Reading a minibinder interface through its side chains

The target is a bacterial putative restriction endonuclease domain-containing protein, with this sequence: MEWSQILADPSLRDLPYKIETNGYGQIVMSPASNSHGDRQVAIATLLGRLLPEGRAMVECSIGTPSGVKVPDVAWRSRAFLDAHTGEDPYSRAPEVCVEVLSPSNTTQEIDEKRRLYFEAGALEVWLCSADGEMAYYGPAGRLERSGLAPDAPASITLD

The starting design is a 94-residue minibinder: MTYIAGRANESGLLAFLKNLGIALEQFKNEKKFKIAVMLSENGIYIFVNIDEEDKKIFKKLAKRKKGKLAFVEAETEEEAIEKAEKAIEKLKKQ

The two are predicted to dock like this:
Amino acid sequence: MEWSQILADPSLRDLPYKIETNGYGQIVMSPASNSHGDRQVAIATLLGRLLPEGRAMVECSIGTPSGVKVPDVAWRSRAFLDAHTGEDPYSRAPEVCVEVLSPSNTTQEIDEKRRLYFEAGALEVWLCSADGEMAYYGPAGRLERSGLAPDAPASITLD
Amino acid sequence: MTYIAGRANESGLLAFLKNLGIALEQFKNEKKFKIAVMLSENGIYIFVNIDEEDKKIFKKLAKRKKGKLAFVEAETEEEAIEKAEKAIEKLKKQ
């Protein structure tokens, strides 16, 4: 199923699921909890503070050879925003892509998404565990801390 | 929970079986196959790995699409495919 058809389908609107597709054209739906949403906003706020030269967003759509993937949070530089105005899905990954993990995510699913985001041009991929622990990745593997945002914390606390 | 949905373009049985089999393979390690089948103007939608809370949501979805909905459970992939096919046939007769 084409992404434009999914976006235009009113029966899929306002469901409490994040919608993606896979390489077989199937719709993949992921439920979200309040804590998952809270972490999305916290990380988007963090990115806006640490990288003020661009803009963060939640649930950004990216076209990949394996379907349309939707990182929970993404940060886009000004150059990216200018180059990709009006694209939905984006034809390239934003410079930072973030997944907020839930118990339903498998390691294989997350490893695949990380690979796809880097292949699509991401500079860093951030993972936030269900407990708020942060992991930062570059294309060569795990980093001790973000190169783009060195002040990004080891964990996200929701008071 | 991650769900995989397939849409059959009302074409032949082969396209339906391919979509359903692909979706079921993603959940081959589950104890049961839990499936929702919805028949609508836009085609047949098949949702897998659903729970009781999801059933409430899918009933609302079917109402919004003026579609017909059935839920099936199966212990094996073969049983799941067979029950889904029967559910589609039953929904078409309503």
């Amino acid at each position: 199923m084409e992404w434009s058809q999914i976006l235009a389908d009113p029966s899929l609107r306002d469901l409490p699921y994040k919608i993606e597709t896979n390489g077989y054209g199937q719709i993949v739906m992921s439920p979200a909890s309040n804590s998952h949403g809270d972490r999305q906003v916290a990380i988007a706020t963090l990115l806006g503070r640490l990288l003020p030269e661009g803009r963060a967003m939640v649930e950004c759509s990216i076209g990949t050879p394996s379907g349309v993937k939707v990182p929970d949070v993404a940060w886009r530089s000004r150059a990216f925003l200018d180059a990709h105005t009006g694209e939905d899905p984006y034809s390239r990954a934003p410079e930072v892509c973030v997944e907020v993990l839930s118990p339903s995510n498998t390691t294989q699913e997350i490893d695949e998404k990380r690979r796809l985001y880097f292949e699509a041009g991401a500079l860093e991929v951030w993972l936030c565990s269900a407990d708020g622990e942060m992991a930062y990745y570059g294309p060569a593997g795990r980093l001790e801390r973000s190169g783009l945002a060195p002040d990004a914390p080891a964990s996200i606390t929701l008071d | 929970m991650t769900y995989i949905a397939g849409r059959a373009n009302e074409s032949g049985l082969l396209a339906f079986l391919k979509n359903l089999g692909i979706a079921l393979e993603q959940f081959k390690n589950e104890k049961k196959f839990k499936i929702a089948v919805m028949l609508s103007e836009n085609g047949i939608y098949i949702f897998v790995n659903i729970d009781e809370e999801d059933k409430k949501i899918f009933k609302k979805l079917a109402k919004r699409k003026k579609g017909k909905l059935a839920f099936v459970e199966a212990e094996t992939e073969e049983e799941a495919i067979e029950k889904a096919e029967k559910a589609i046939e039953k929904l078409k007769k309503q």

The site combines a target strand, Q26 to S30, with nearby loops that include D9 to Y17, Y24 and P31. The binder's first strand pairs with that strand through backbone hydrogen bonds, its first helix meets target Y24, and its second helix lies along the loop leading to target Y17. All structures and binding effects here are computed predictions, not experimental measurements. Each trial alters the working design, meaning the best so far, and is compared with it.

Q: Does I4M/I22K make the binder–target association less stable?

A: Yes, the predicted association is less stable, and the starting design stays. Binder I4, in the first strand, rests against target Q26, and I22, in the first helix, against target Y24. The variant cannot be placed reliably, so its contacts are unknown. Longer, more flexible side chains may fit poorly here, but either replacement could be responsible.

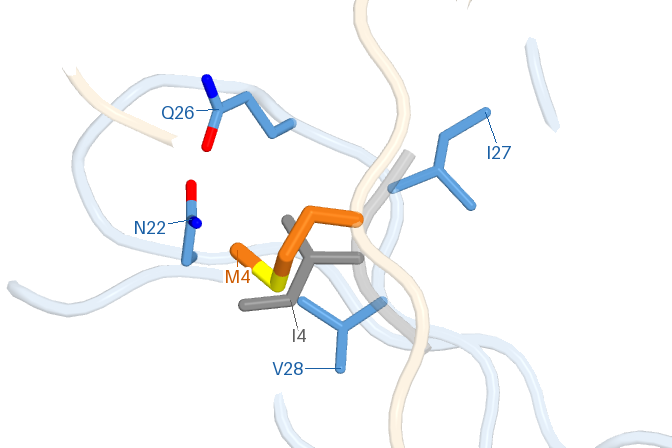
I4M beside target N22, Q26, I27 and V28, with the old side chain gray, the new one orange and target residues blue. Throughout, dashed lines are the polar contacts of just the one model drawn; the text goes by what most predictions agree on, which may be fewer bonds.

Q: Does Y45W impair binding to the target?

A: No, predicted binding is about the same. In the binder's third strand, Y45 hydrogen-bonds to target D9, whereas tryptophan lies against target M1 and I27. Binder R64 also gains contact with target S11, while L61 leaves target L15. These gains and losses may cancel, and the replacement is not kept.

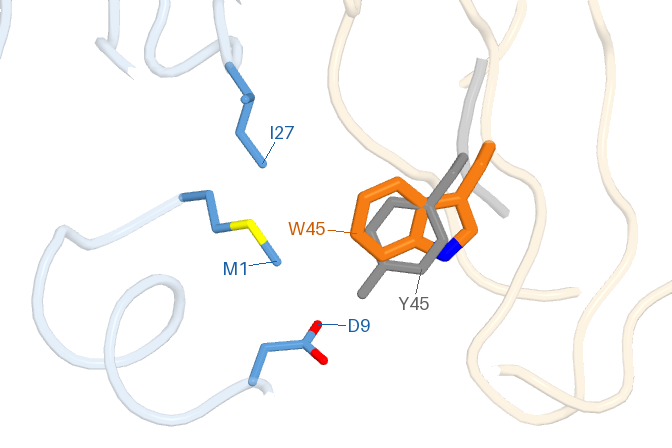
Y45W with target M1, D9 and I27.

Q: What happens to binding when the binder carries M1R?

A: Predicted binding probably stays level, so methionine remains. At the binder's tip, it touches target P31 and makes a backbone hydrogen bond to target S104. Arginine instead meets target V28 and forms a salt bridge with target E109, apparently an even exchange.

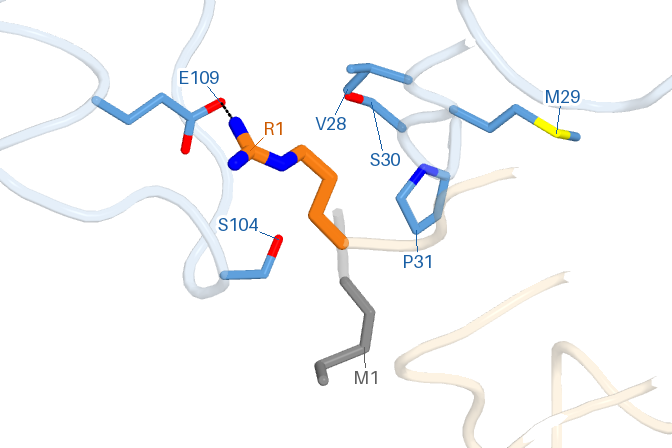
M1R near target V28, P31, S104 and E109.

Q: How would you characterise the effect of R7V/I57L on binding?

A: Unfavourable: modelled binding suffers, and the pair is dropped. Binder R7, in the first strand, contacts target M1, while I57, in the second helix, sits against target P16 and Y17. No dependable pose emerges for the variant. Shortening position 7 or moving the branch point at 57 could each disturb the fit.

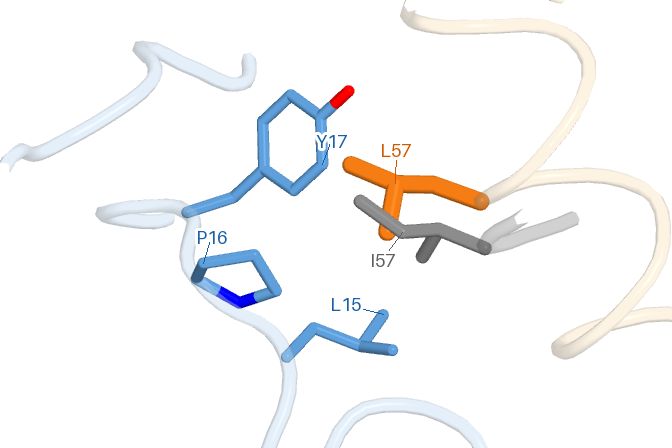
I57L beside target L15, P16 and Y17.

Q: True or false: compared with the working design, T2G changes binding very little.

A: False; predicted binding deteriorates, so T2 stays. This binder loop residue only grazes target V28 to S30, S104 and E109, and the variant's placement is uncertain, so contacts explain little. Glycine may loosen the backbone just before the pairing strand.

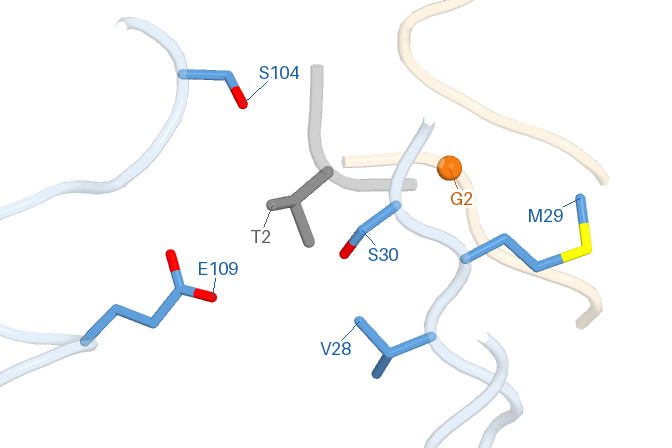
T2G laid onto the earlier design's pose, near target V28, M29, S30, S104 and E109.

Q: Does I57W make the association less stable?

A: Yes, the computed association is far less stable, and I57 is retained. Isoleucine fits against target P16 and Y17, while the tryptophan variant has no trustworthy pose. Its large double ring is plausibly too bulky for the space between helix and loop.

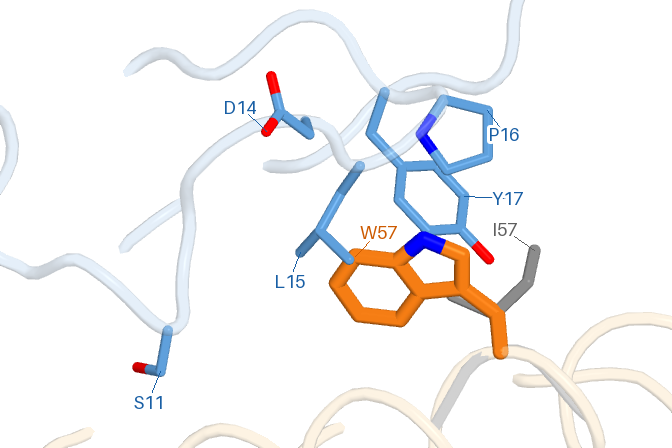
I57W laid onto the earlier design's pose, near target L15, P16 and Y17.

Q: Does I22F impair binding?

A: Yes, predicted binding is severely impaired, so I22 stays. Isoleucine lies against target Y24, and although phenylalanine might seem a natural partner for tyrosine, the variant finds no convincing position. A rigid ring may not fit where the smaller, branched side chain does.

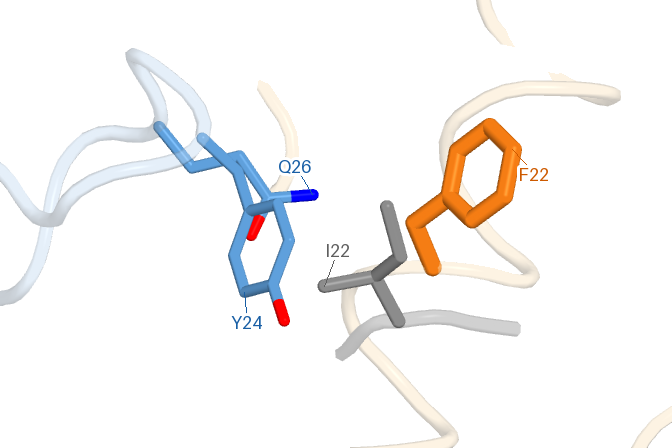
I22F with target Y24 and Q26.

Q: What happens to binding when the binder carries I4L/I57M?

A: Modelled binding probably deteriorates sharply, and neither replacement is kept. Binder I4 contacts target Q26, and I57 contacts target P16 and Y17; where their replacements sit is unresolved. Both new residues are hydrophobic and close to isoleucine in size, suggesting that shape matters at one or both positions.

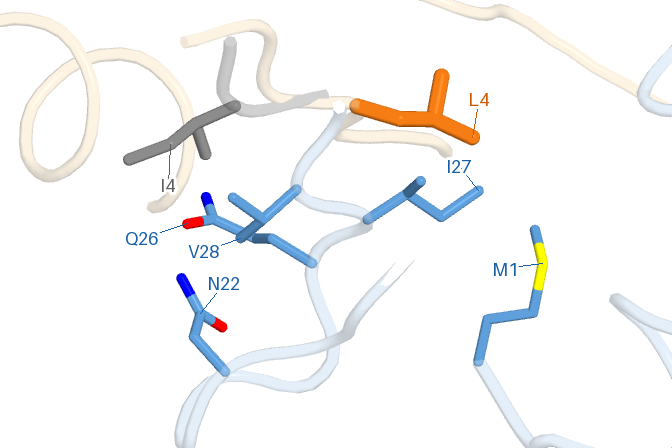
I4L laid onto the earlier design's pose, near target N22, Q26, I27 and V28.

Q: How would you characterise the effect of Y3I?

A: Strongly favourable: predicted binding improves greatly, and Y3I enters the working design. In the first strand, isoleucine keeps tyrosine's contacts with target Y17 and M29 and the backbone hydrogen bond to M29, but gives up target P31. Binder I4 gains packing against target V28, and Y45 against target D9, while K65 leaves target S11. A compact, beta-branched residue suits a strand and may let the paired strands settle together more closely.

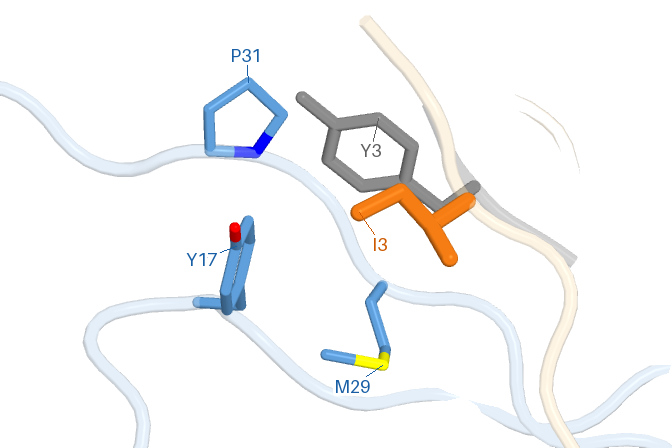
Y3I beside target Y17, M29 and P31.

Q: True or false: compared with the working design, I3A changes binding very little.

A: False; computed binding deteriorates greatly, so I3 remains. The alanine variant cannot be positioned with confidence. Its lone methyl group presumably leaves empty the space that isoleucine fills against target Y17 and M29.

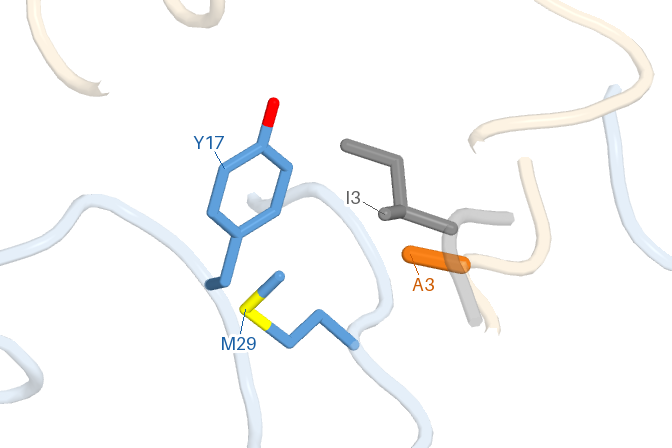
I3A with target Y17 and M29.

Q: Does I4K make the association less stable?

A: Yes, the modelled association is less stable, and I4 stays. Isoleucine spans target Q26 and V28, whereas lysine keeps only V28. Binder T2 picks up target V28, but A5 loses its packing against target I27. A flexible, charged side chain seems to support the strand pairing less well.

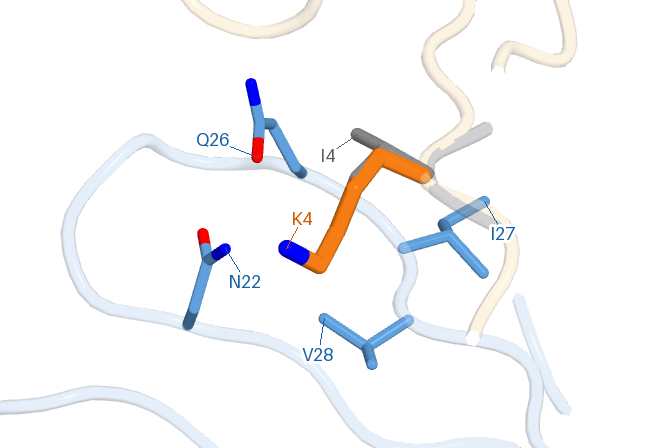
I4K near target N22, Q26, I27 and V28.

Q: Does R7I impair binding?

A: No, predicted binding is left essentially intact, and the working design keeps R7. Arginine leans on target M1 and forms a salt bridge with target D9. Isoleucine preserves only the M1 contact, suggesting that the bridge adds little overall, perhaps because charged groups must shed water to pair.

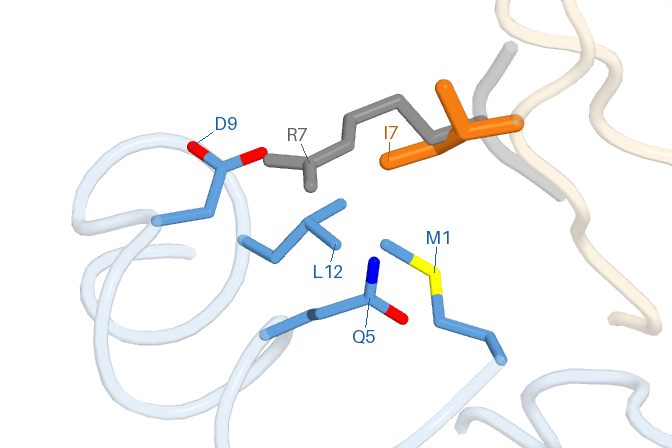
R7I among target M1, Q5, D9 and L12.

Q: What happens to binding when the binder carries L61H?

A: Predicted binding probably improves, and L61H is carried forward. In the second helix, histidine retains leucine's contact with target L15 and adds a hydrogen bond to the backbone of target S11. Binder S40 now also bonds to S11, while N42 reaches target P10 and F47 reaches target L12. A ring that both packs and hydrogen-bonds appears to suit a loop offering nonpolar side chains and available backbone groups.

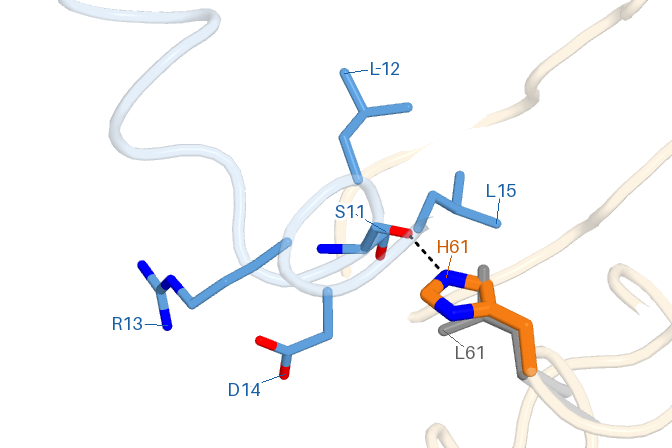
L61H alongside target S11 to L15.

Q: How would you characterise the effect of A5T/N42L?

A: Unfavourable: computed binding suffers, and the pair is set aside. In the first strand, threonine keeps alanine's backbone bond and packing with target I27, though binder I3 loses its packing against target M29. In a binder loop, leucine keeps N42's contact with target P10 but loses the packing and hydrogen bond with target S11. Either strand crowding or the loop change could contribute.

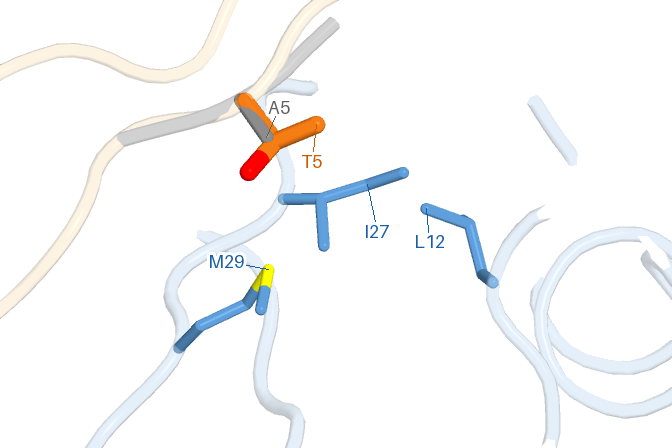
A5T with target L12, I27 and M29.

Q: True or false: compared with the working design, I3F/D54V changes binding very little.

A: False; predicted binding deteriorates greatly, and neither is adopted. Phenylalanine keeps I3's partners, target Y17 and M29. In the second helix, valine cannot make D54's hydrogen bond to target Y17 and scarcely reaches it. Among other shifts, binder R7 loses its salt bridge to target D9. The missing bonds, the return of a ring at position 3, or both may account for the result.

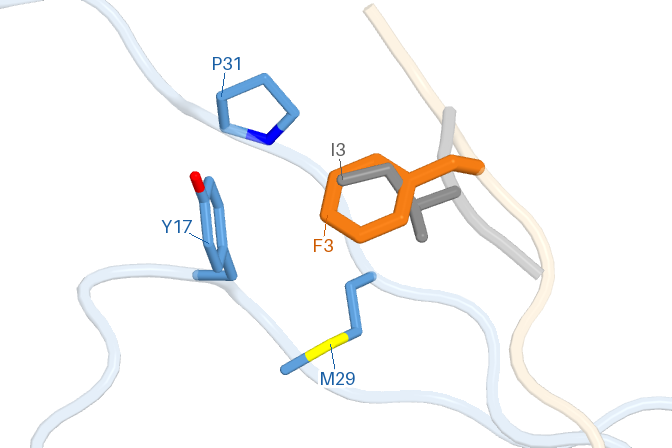
I3F beside target Y17, M29 and P31.

Q: Does N42R/K65L make the association less stable?

A: No, predicted stability is about the same, and the working design is unchanged. Arginine keeps N42's contact with target P10 but loses target S11. In the second helix, leucine trades K65's hydrogen bond to the target P10 backbone and salt bridge with target D14 for packing against S11. These polar links look replaceable, although opposing effects could be hidden within the pair.

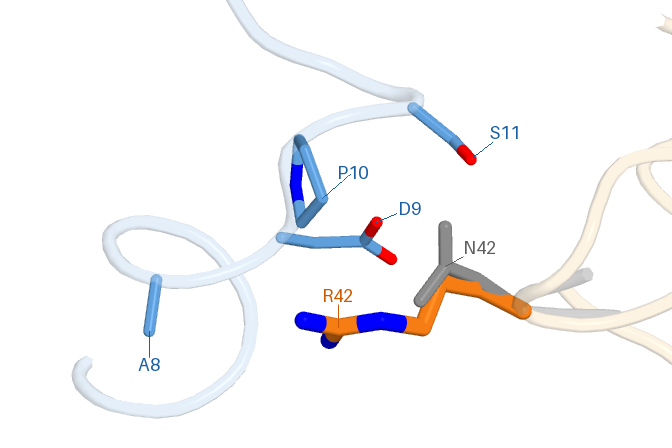
N42R near target A8, D9, P10 and S11.

Q: Does G6F/S40T impair binding?

A: No, it improves predicted binding, and both replacements join the working design. In the second strand, threonine keeps S40's hydrogen bond to target S11 and adds packing there. In the first strand, G6 has no steady target contact, and phenylalanine only brushes target Q26. Binder A5 loses packing against target I27, and binder Q26 its hydrogen bond to target Q26. The added methyl group or a firmer strand may outweigh those losses, but the two effects cannot be separated.

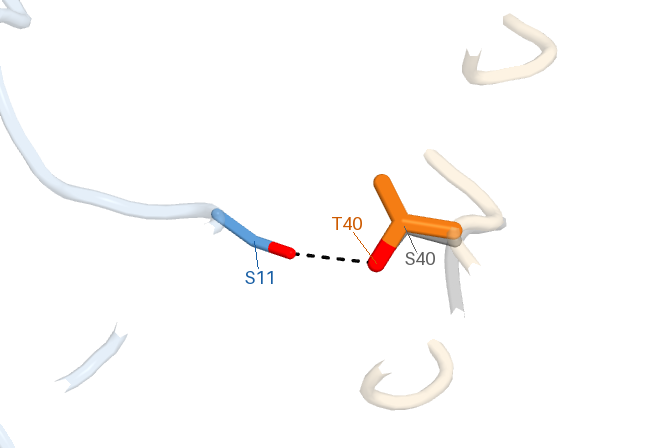
S40T with target S11.

Q: What happens to binding when the binder carries Y45F/K65N?

A: Modelled binding probably stays level, and the pair is not kept. Phenylalanine preserves Y45's packing against target D9, S11 and L12 without the hydrogen bond to D9. Asparagine hardly reaches target P10 and S11, giving up K65's bonds to the backbone of target P10 and R13 and its salt bridge with target D14. Water may readily substitute for these polar links.

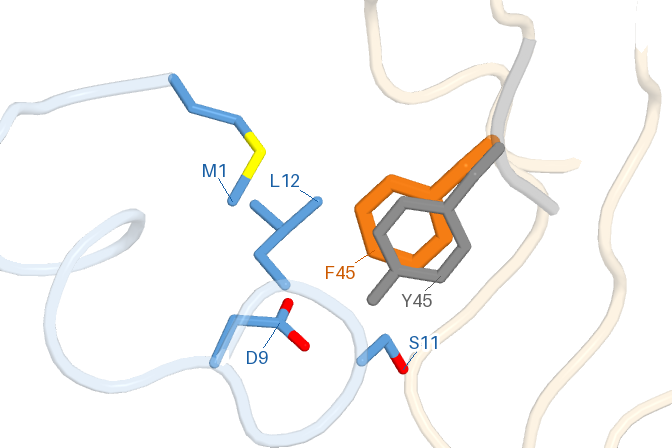
Y45F among target M1, D9, S11 and L12.

The best design overall carries Y3I/G6F/S40T/L61H. It has a confidently modelled interface and is predicted to bind far better than the start. Its sequence is: MTIIAFRANESGLLAFLKNLGIALEQFKNEKKFKIAVMLTENGIYIFVNIDEEDKKIFKKHAKRKKGKLAFVEAETEEEAIEKAEKAIEKLKKQ

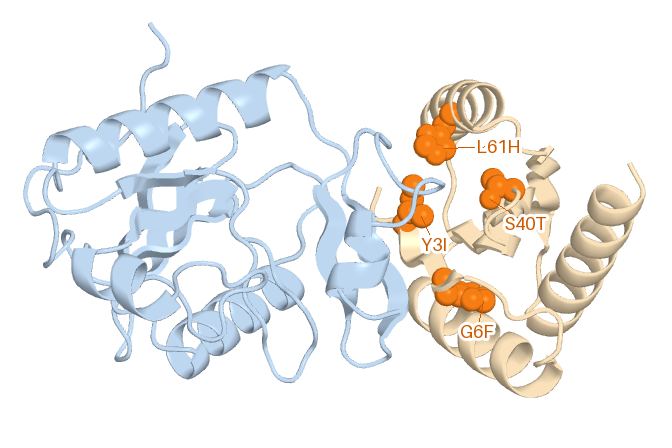
The whole final complex, with the target pale blue, the binder pale orange and side chains that differ from the start as orange spheres.

For this target, the predictions favour a binder strand whose positions 3 and 5 pair with the backbone of target M29 and I27. Binder position 3 does best with isoleucine against target Y17 and M29, well ahead of both tyrosine and alanine. Isoleucine is also preferred at 4 against target Q26 and V28, at 22 against target Y24, and at 57 against target P16 and Y17.

Along the target loop, the predictions favour side chains that combine packing with a hydrogen bond to S11: histidine at 61, and threonine at 40, the latter tested only alongside F6. Keeping binder A5 and D54 is prudent, though neither is changed alone. Positions 1, 7, 42, 45 and 65 each accept an alternative with little predicted effect. The choices to avoid are glycine at 2, tyrosine or alanine at 3, lysine at 4, and bulky aromatic rings at 22 or 57.